Target, very short patch repair endonuclease from a Euryarchaeota archaeon: MKLYESPAFRYPDEYLCLVSVMVYRTPPASTPAVRKVMQGNKSKDTAPEIRVRAALREAGFPGYRLHWRIDDEEGRYVCRPDVSYPGRRLAIFVHGCFWHRCPKCDLPLPKSNQDYWKEKFNKNYVRDTTKKAELQRLGWRVLVIWECELPDTRSDELARSLGL

Starting binder, a 122-residue nanobody: QVQLQESGGGLVQAGGSLRLSCAASGNIANALFVGWYRQAPGKERELVAGIDKNGILFYADSVKGRFTISRDNAKNTVYLQMNSLKPEDTAVYYCAVDIYYPGTRFESYFYWGQGTQVTVSS

A model of the two together, with the target as the first chain:
């Protein structure tokens, strides 16, 4: 059974076993594979974030800020991008493909606990889109790097693609 | 630059229907996301319905079974069919798209329409 009906495609069922391990219950941190998945969901200093930071340094752009606080014109909090160059008004978000629903990876929704995952992903969508819209209103460029793109991207290519 | 223009809002009695349309000035066929948000007075803007690049549909729990999002790529338009309307659906409805900036790989822009008022009377 499809998780969502789409006019363009259907998701393969075999994707659901990986997602079910992450979704169905909070896995115990008792195995290296499960522990790695749980650590990959932390809110900052994720493995993809560390990889992006290293690539930026290697490409000659070490002057980034991490989790730099950005406020609106009234001083109200907007967000802390994973990586930023505030002098350039450049905000970079490094997204995990499962949690932020990468459009390129085409990861299916889990077959089990669909209501839980739909609600979780909807909240992430709203939060991600609200932060982006507010930053752009404030004159920031907002770039999203998906974790799936990092293995195929050289440091100089990454910096060029970010407009550095 | 993409400009979005909503239409189809208005006043309707509870139980009625409205169809919102969102015409885009630029090609949105390859958008990362197209959707509808709403904001009632005193509330935060919330996602009502959306379609991501992979065709996955999202609906708020409060509208499931009553609202249907769709798109017509030939007309470059996104629709929201709203059935069985309730007074709680009263809000400004915003069309939104997220689309890649030309010539970039990692940069996309989230564009909003100006909004259309939907008022559901009891």
């Amino acid at each position: 059974m499809k998780l969502y009906e789409s006019p363009a495609f259907r998701y393969p069922d075999e994707y659901l076993c990986l997602v079910s391990v992450m979704v169905y219950r909070t896995p115990p941190a008792s195995t290296p594979a499960v522990r790695k998945v749980m650590q990959g969901n932390k809110s900052k200093d994720t493995a993809p974030e560390i990889r992006v930071r290293a690539a930026l340094r290697e490409a000659g752009f070490p002057g980034y800020r991490l989790h730099w606080r950005i406020d609106d014109e009234e001083g109200r909090y907007v967000c802390r991008p994973d990586v930023s160059y505030p002098g350039r008004r450049l905000a970079i978000f490094v997204h995990g493909c499962f949690w932020h629903r990468c459009p390129k990876c085409d990861l299916p929704l889990p077959k089990s606990n669909q209501d839980y995952w739909k609600e979780k992903f909807n909240k992430n969508y709203v939060r991600d889109t609200t932060k982006k819209a507010e930053l752009q209103r404030l004159g920031w460029r907002v770039l999203v790097i998906w974790e799936c793109e990092l293995p195929d991207t050289r440091s100089d290519e990454l910096a060029r693609s970010l407009g550095l | 630059q993409v400009q979005l223009q909503e239409s189809g809002g208005g006043l309707v009695q509870a139980g009625g229907s409205l169809r919102l349309s969102c015409a885009a000035s630029g090609n949105i066929a390859n958008a990362l996301f197209v959707g509808w948000y709403r904001q009632a007075p005193g509330k935060e803007r919330e996602l009502v319905a959306g379609i991501d690049k992979n065709g996955i549909l999202f609906y708020a729990d409060s509208v499931k079974g009553r609202f249907t999002i769709s798109r017509d790529n030939a007309k470059n338009t996104v629709y929201l069919q709203m059935n069985s309307l309730k007074p709680e659906d009263t809000a400004v409805y915003y069309c939104a798209v997220d689309i890649y900036y030309p010539g970039t790989r990692f940069e996309s822009y989230f564009y909003w329409g100006q909004g259309t008022q939907v008022t559901v009377s009891s």

The site had two main parts. Along a target helix running through N122, Y125, T129 and K132 lay residues from the binder's CDR1, CDR2, framework and CDR3. Nearby, CDR3 met the target strand R141–I145 and the helix carrying E157 and S161, while CDR2 also reached the target loop at P103 and D106. Numbering is sequential along each chain and follows no antibody scheme. All structures and binding effects here were computed from modelled interfaces, and none was measured.

The first step was N54→I in CDR2, where the asparagine hydrogen-bonded to target D106. Under this edit, predicted binding was worse. The variant could not be placed reliably on the target, so its contacts were unknown. Isoleucine cannot donate a side-chain hydrogen bond to a carboxylate, which may explain the loss. The starting design remained the running best.

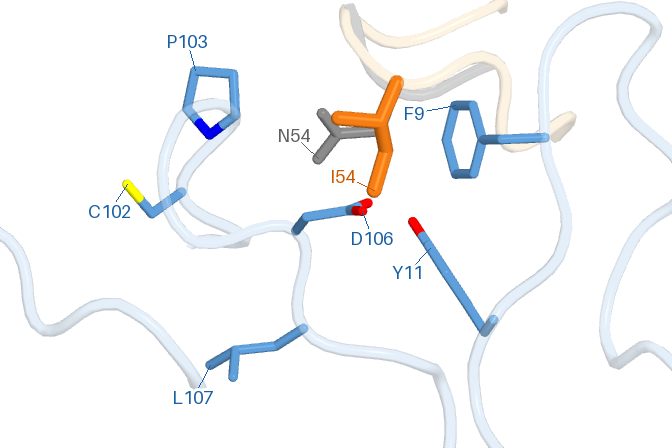
N54→I laid onto the earlier pose near target P103 and D106, with the old side chain gray, the new one orange and target residues blue. The close-ups each come from a single predicted structure, whose polar contacts are dashed; the text counts only contacts that most of the models share.

Next came D98→N in CDR3, replacing an aspartate that formed a salt bridge with target K132. The variant showed no real change in computed affinity. N98 only grazed K132, while binder framework residue Y37 gained contact with target T130. Either the salt bridge contributed little or the new contact offset its loss. The edit was not kept.

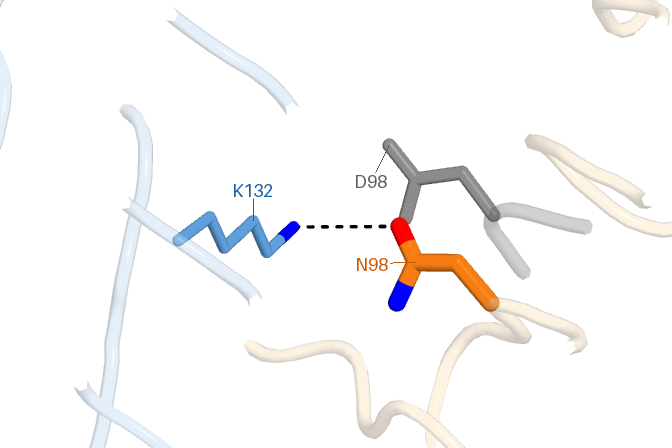
D98→N beside target K132.

The binder was then altered by D52→N in CDR2, where the aspartate just brushed target Y125. Its predicted grip tightened greatly, and this became the running best. N52 now rested against Y125. A neutral amide is cheaper to strip of water than a carboxylate, which probably suited a position beside an aromatic ring, although this one contact hardly accounted for so large a gain.

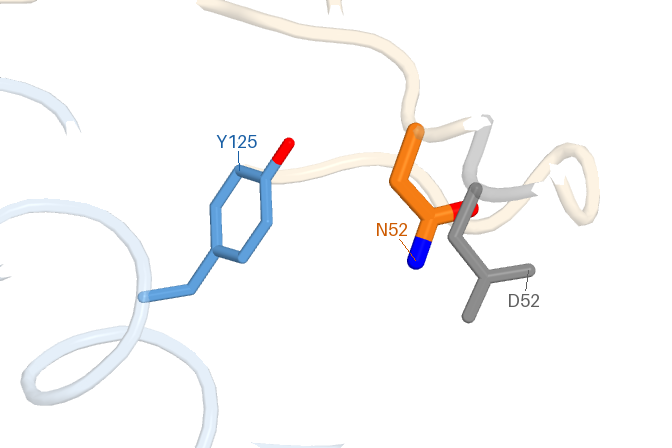
D52→N beside target Y125.

Y59→H changed a CDR2 residue whose backbone hydrogen-bonded to target N122. The variant's modelled affinity stayed about level. H59 made no lasting contact with the target, suggesting that the backbone bond had been a minor part of the interface. Tyrosine was retained.

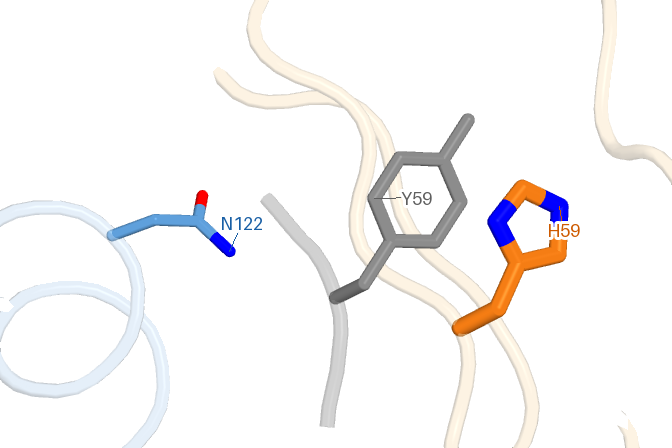
Y59→H near target N122.

In CDR3, E107→G removed a glutamate that paired with the charge of target R141 and lay against L143. After this edit, the binder was predicted to hold on far more loosely than the running best. G107 had no consistent contact, and the binder settled differently, losing packing between its N54 and target D106 and between its F110 and target K132. The glutamate probably anchored CDR3 to the strand, and glycine's flexibility may have added to the cost. The edit was dropped.

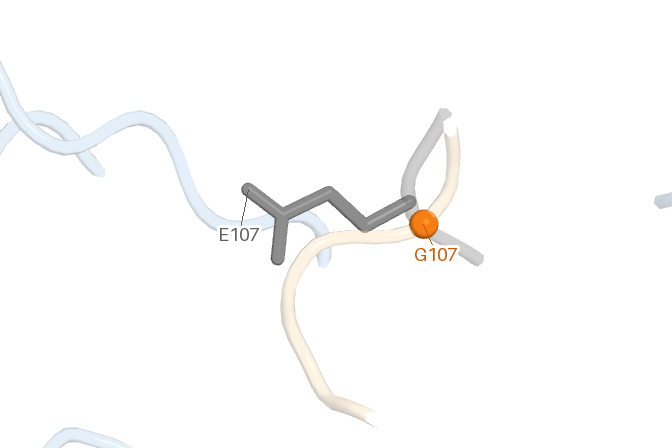
E107→G, with the old binder laid onto the new pose and no target residue close enough to draw.

F33→V shrank a CDR1 side chain that lay against target Y125 and T129. With it applied, the association was expected to strengthen, and the variant became the running best. V33 only skimmed T129, but binder Y37, I56 and F58 gained contacts with target A133, Y125 and V126, respectively. Binder F106 lost its contact with target L158. The smaller side chain probably let its neighbours settle closer to the helix.

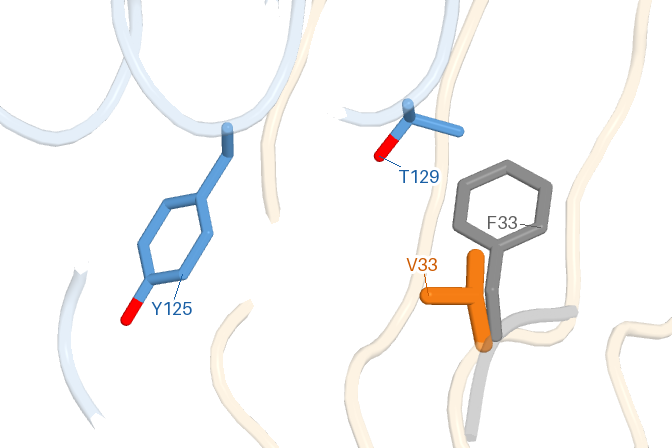
F33→V beside target Y125 and T129.

The following step was S108→R in CDR3. The serine hydrogen-bonded to target K132 and, through its backbone, to Q136. Under this edit, computed binding was much worse, so serine stayed. R108 kept the Q136 bond, added a main-chain bond to target V142 and leaned on V144, but the K132 bond was gone and the binder moved. Binder F106 regained target L158, while N54 lost target P103 and I56 lost Y125. A long, positive side chain probably fitted poorly beside the lysine and levered CDR2 away.

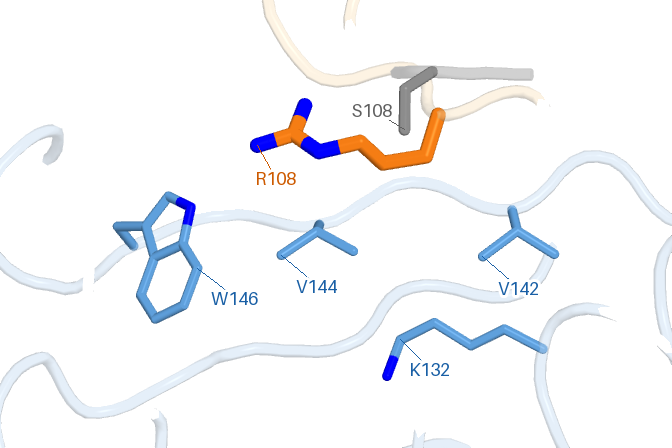
S108→R among target K132, V142, V144 and W146.

F106→Y added a hydroxyl to a CDR3 ring nestled among target L143, I145, E149, T153, E157 and S161, with its backbone bonded to that of V144. The variant's predicted affinity was essentially unchanged. Y106 kept most of these contacts, exchanged E157 for L158 and hydrogen-bonded to T153. The pocket seemed to accept either ring, with the new bond perhaps only repaying the cost of burying a hydroxyl. Phenylalanine was kept.

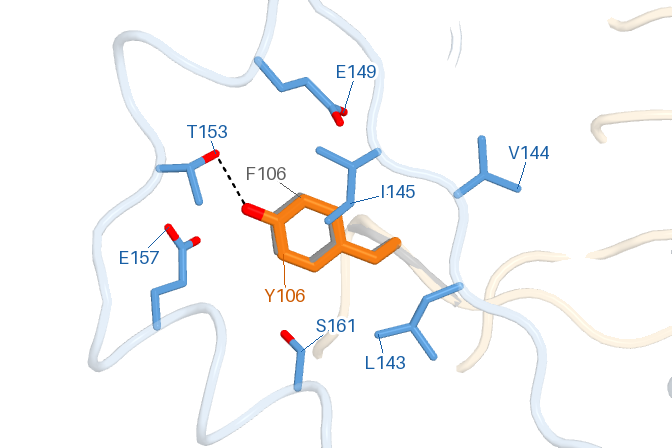
F106→Y among target L143, I145, E149, T153, E157 and S161.

The binder was next altered by I56→W in CDR2, where isoleucine sat against target Y125. Its modelled grip stayed much as it was. W56 still met Y125 and also reached target L109, so there appeared to be room for a large ring but little reward for it. The running best did not change.

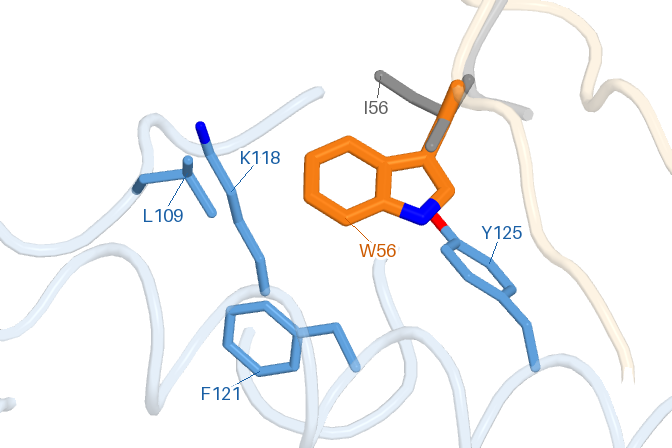
I56→W near target L109 and Y125.

K53→F replaced a CDR2 lysine that lightly touched target P103. The variant's computed affinity decreased, and it was set aside. F53 made fuller contact with P103, and binder F106 regained target L158. However, hydrogen bonds from binder N54 and R105 to the backbones of target P103 and D152, respectively, disappeared. The bulky ring may have displaced polar contacts worth more than the packing it added.

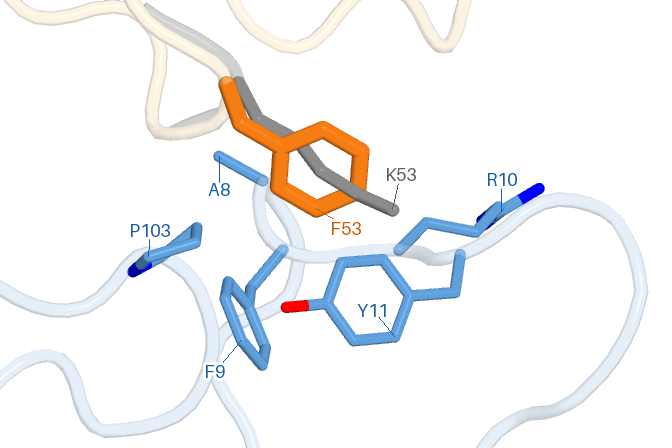
K53→F near target F9, Y11 and P103.

T104→N changed a CDR3 threonine that scarcely reached target S161. After this edit, the binder was predicted to hold on more tightly than the running best, which it replaced. N104 lay against S161 and hydrogen-bonded to both its side chain and its backbone. The longer reach of the amide probably made these bonds possible, and they seemed to outweigh a new approach of binder R105 to the like-charged target K104.

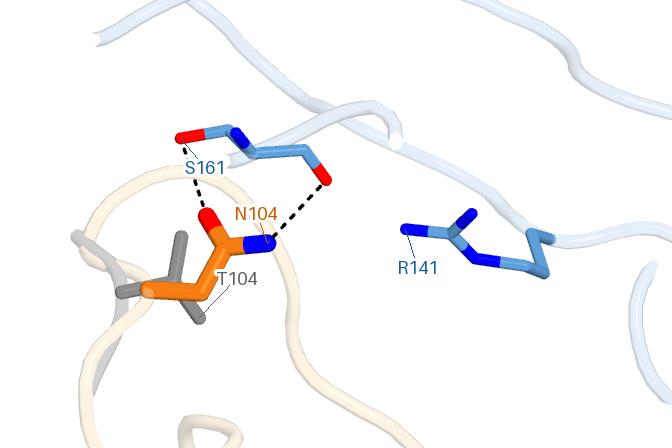
T104→N near target R141 and S161.

N104→L then exchanged that amide, with its bonds to target S161, for a hydrocarbon of similar size. With it applied, the association was expected to weaken. L104 found no stable partner. Binder R105 moved away from target K104 but also lost its bond to the D152 backbone, and binder F106 lost target E157. Hydrogen bonding, more than size, therefore seemed to be what this position needed, and asparagine stayed.

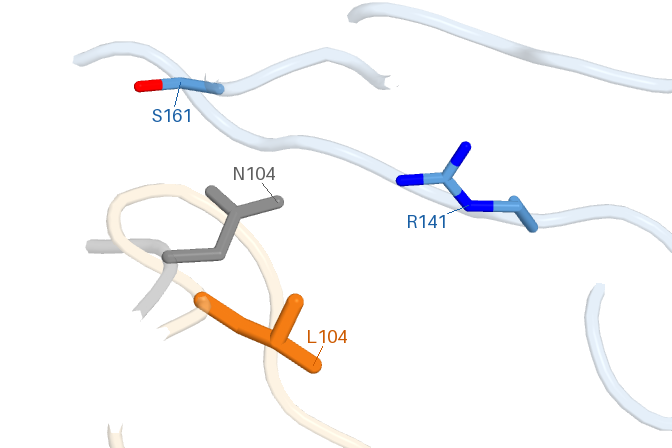
N104→L near target R141 and S161.

F106→M put a flexible chain in place of the CDR3 ring, which at this point touched target L143, I145, E149, T153, E157, L158 and S161. Under this edit, predicted binding was worse, and it was not kept. M106 preserved the main-chain bond to target V144 but contacted only L143, I145 and L158 otherwise. Binder R105 gained a salt bridge to target E149 and left K104, but lost its D152 bond. Since tyrosine had been tolerated, the pocket probably needed the breadth of an aromatic ring.

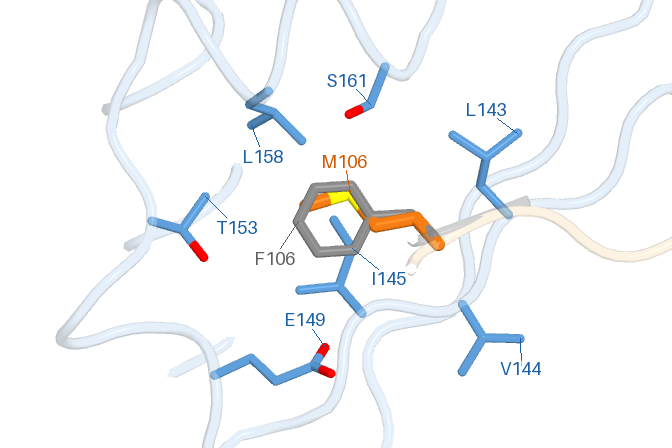
F106→M among target L143, I145, E149, T153 and L158.

V33→N returned to CDR1, where valine had only marginal contact with target T129. The variant showed no appreciable change in modelled affinity. N33 lay against target Y125 and hydrogen-bonded to it, and binder L47 also reached that ring. In exchange, binder I56 lost Y125, and Y37 lost target A133 and its bond to the T129 backbone. These changes apparently cancelled, consistent with small size mattering more than polarity here. Valine was retained.

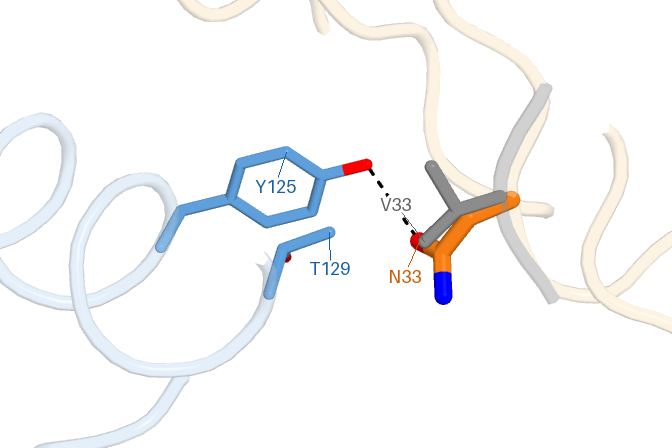
V33→N beside target Y125 and T129.

The binder was altered by K53→S, shortening the CDR2 lysine that grazed target P103. Its predicted grip stayed about the same, and the edit was not carried forward. S53 touched P103 just as lightly. The positive charge thus seemed dispensable, which pointed to the added ring as the trouble with phenylalanine.

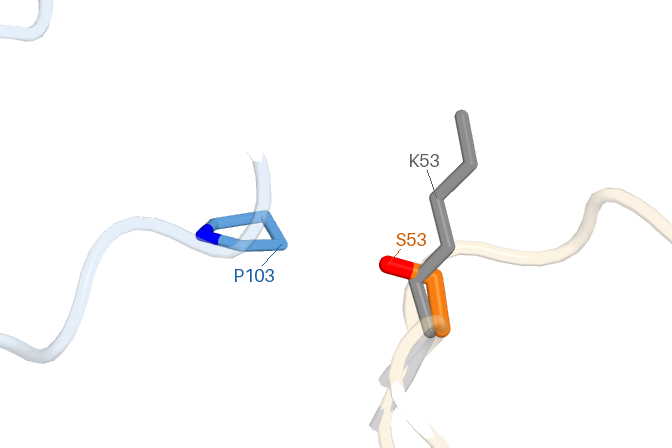
K53→S beside target P103.

The best design carried D52→N, F33→V and T104→N. Its interface was modelled with confidence, and it was predicted to bind far better than the start.

Final binder: QVQLQESGGGLVQAGGSLRLSCAASGNIANALVVGWYRQAPGKERELVAGINKNGILFYADSVKGRFTISRDNAKNTVYLQMNSLKPEDTAVYYCAVDIYYPGNRFESYFYWGQGTQVTVSS

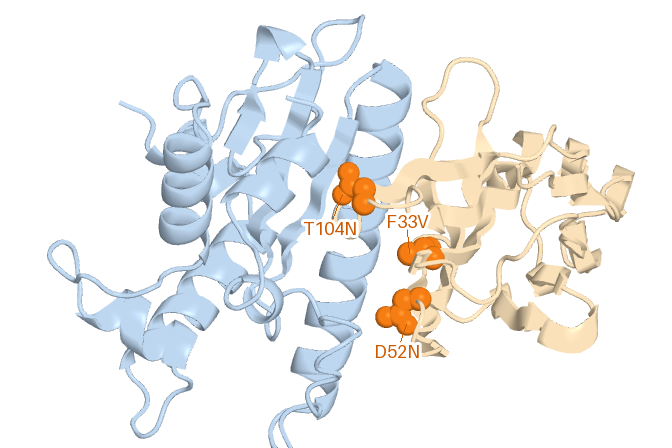
The final complex, with the target pale blue, the binder pale orange and the side chains that differ from the start as orange spheres.

On this target, the predictions favored a CDR3 fitted closely to the strand and its neighbouring helices. That meant an aromatic ring at binder 106 in the pocket around target L143 and I145, glutamate at 107 against target R141, a small polar residue at 108 beside target K132, and an amide at 104 to bond with target S161. Near target Y125, they favored neutral asparagine over aspartate at binder 52 and a small side chain at 33, leaving room for binder Y37, I56 and F58 along the helix. Binder 54 did better with a hydrogen-bond donor for target D106.

The predictions disfavored aliphatic replacements at binder 54 and 104, a bulky ring at 53, methionine at 106, glycine at 107 and arginine at 108. The edits tried at 56, 59 and 98 made little difference. Extra contacts at an edited residue did not help when they came at the expense of others across the interface.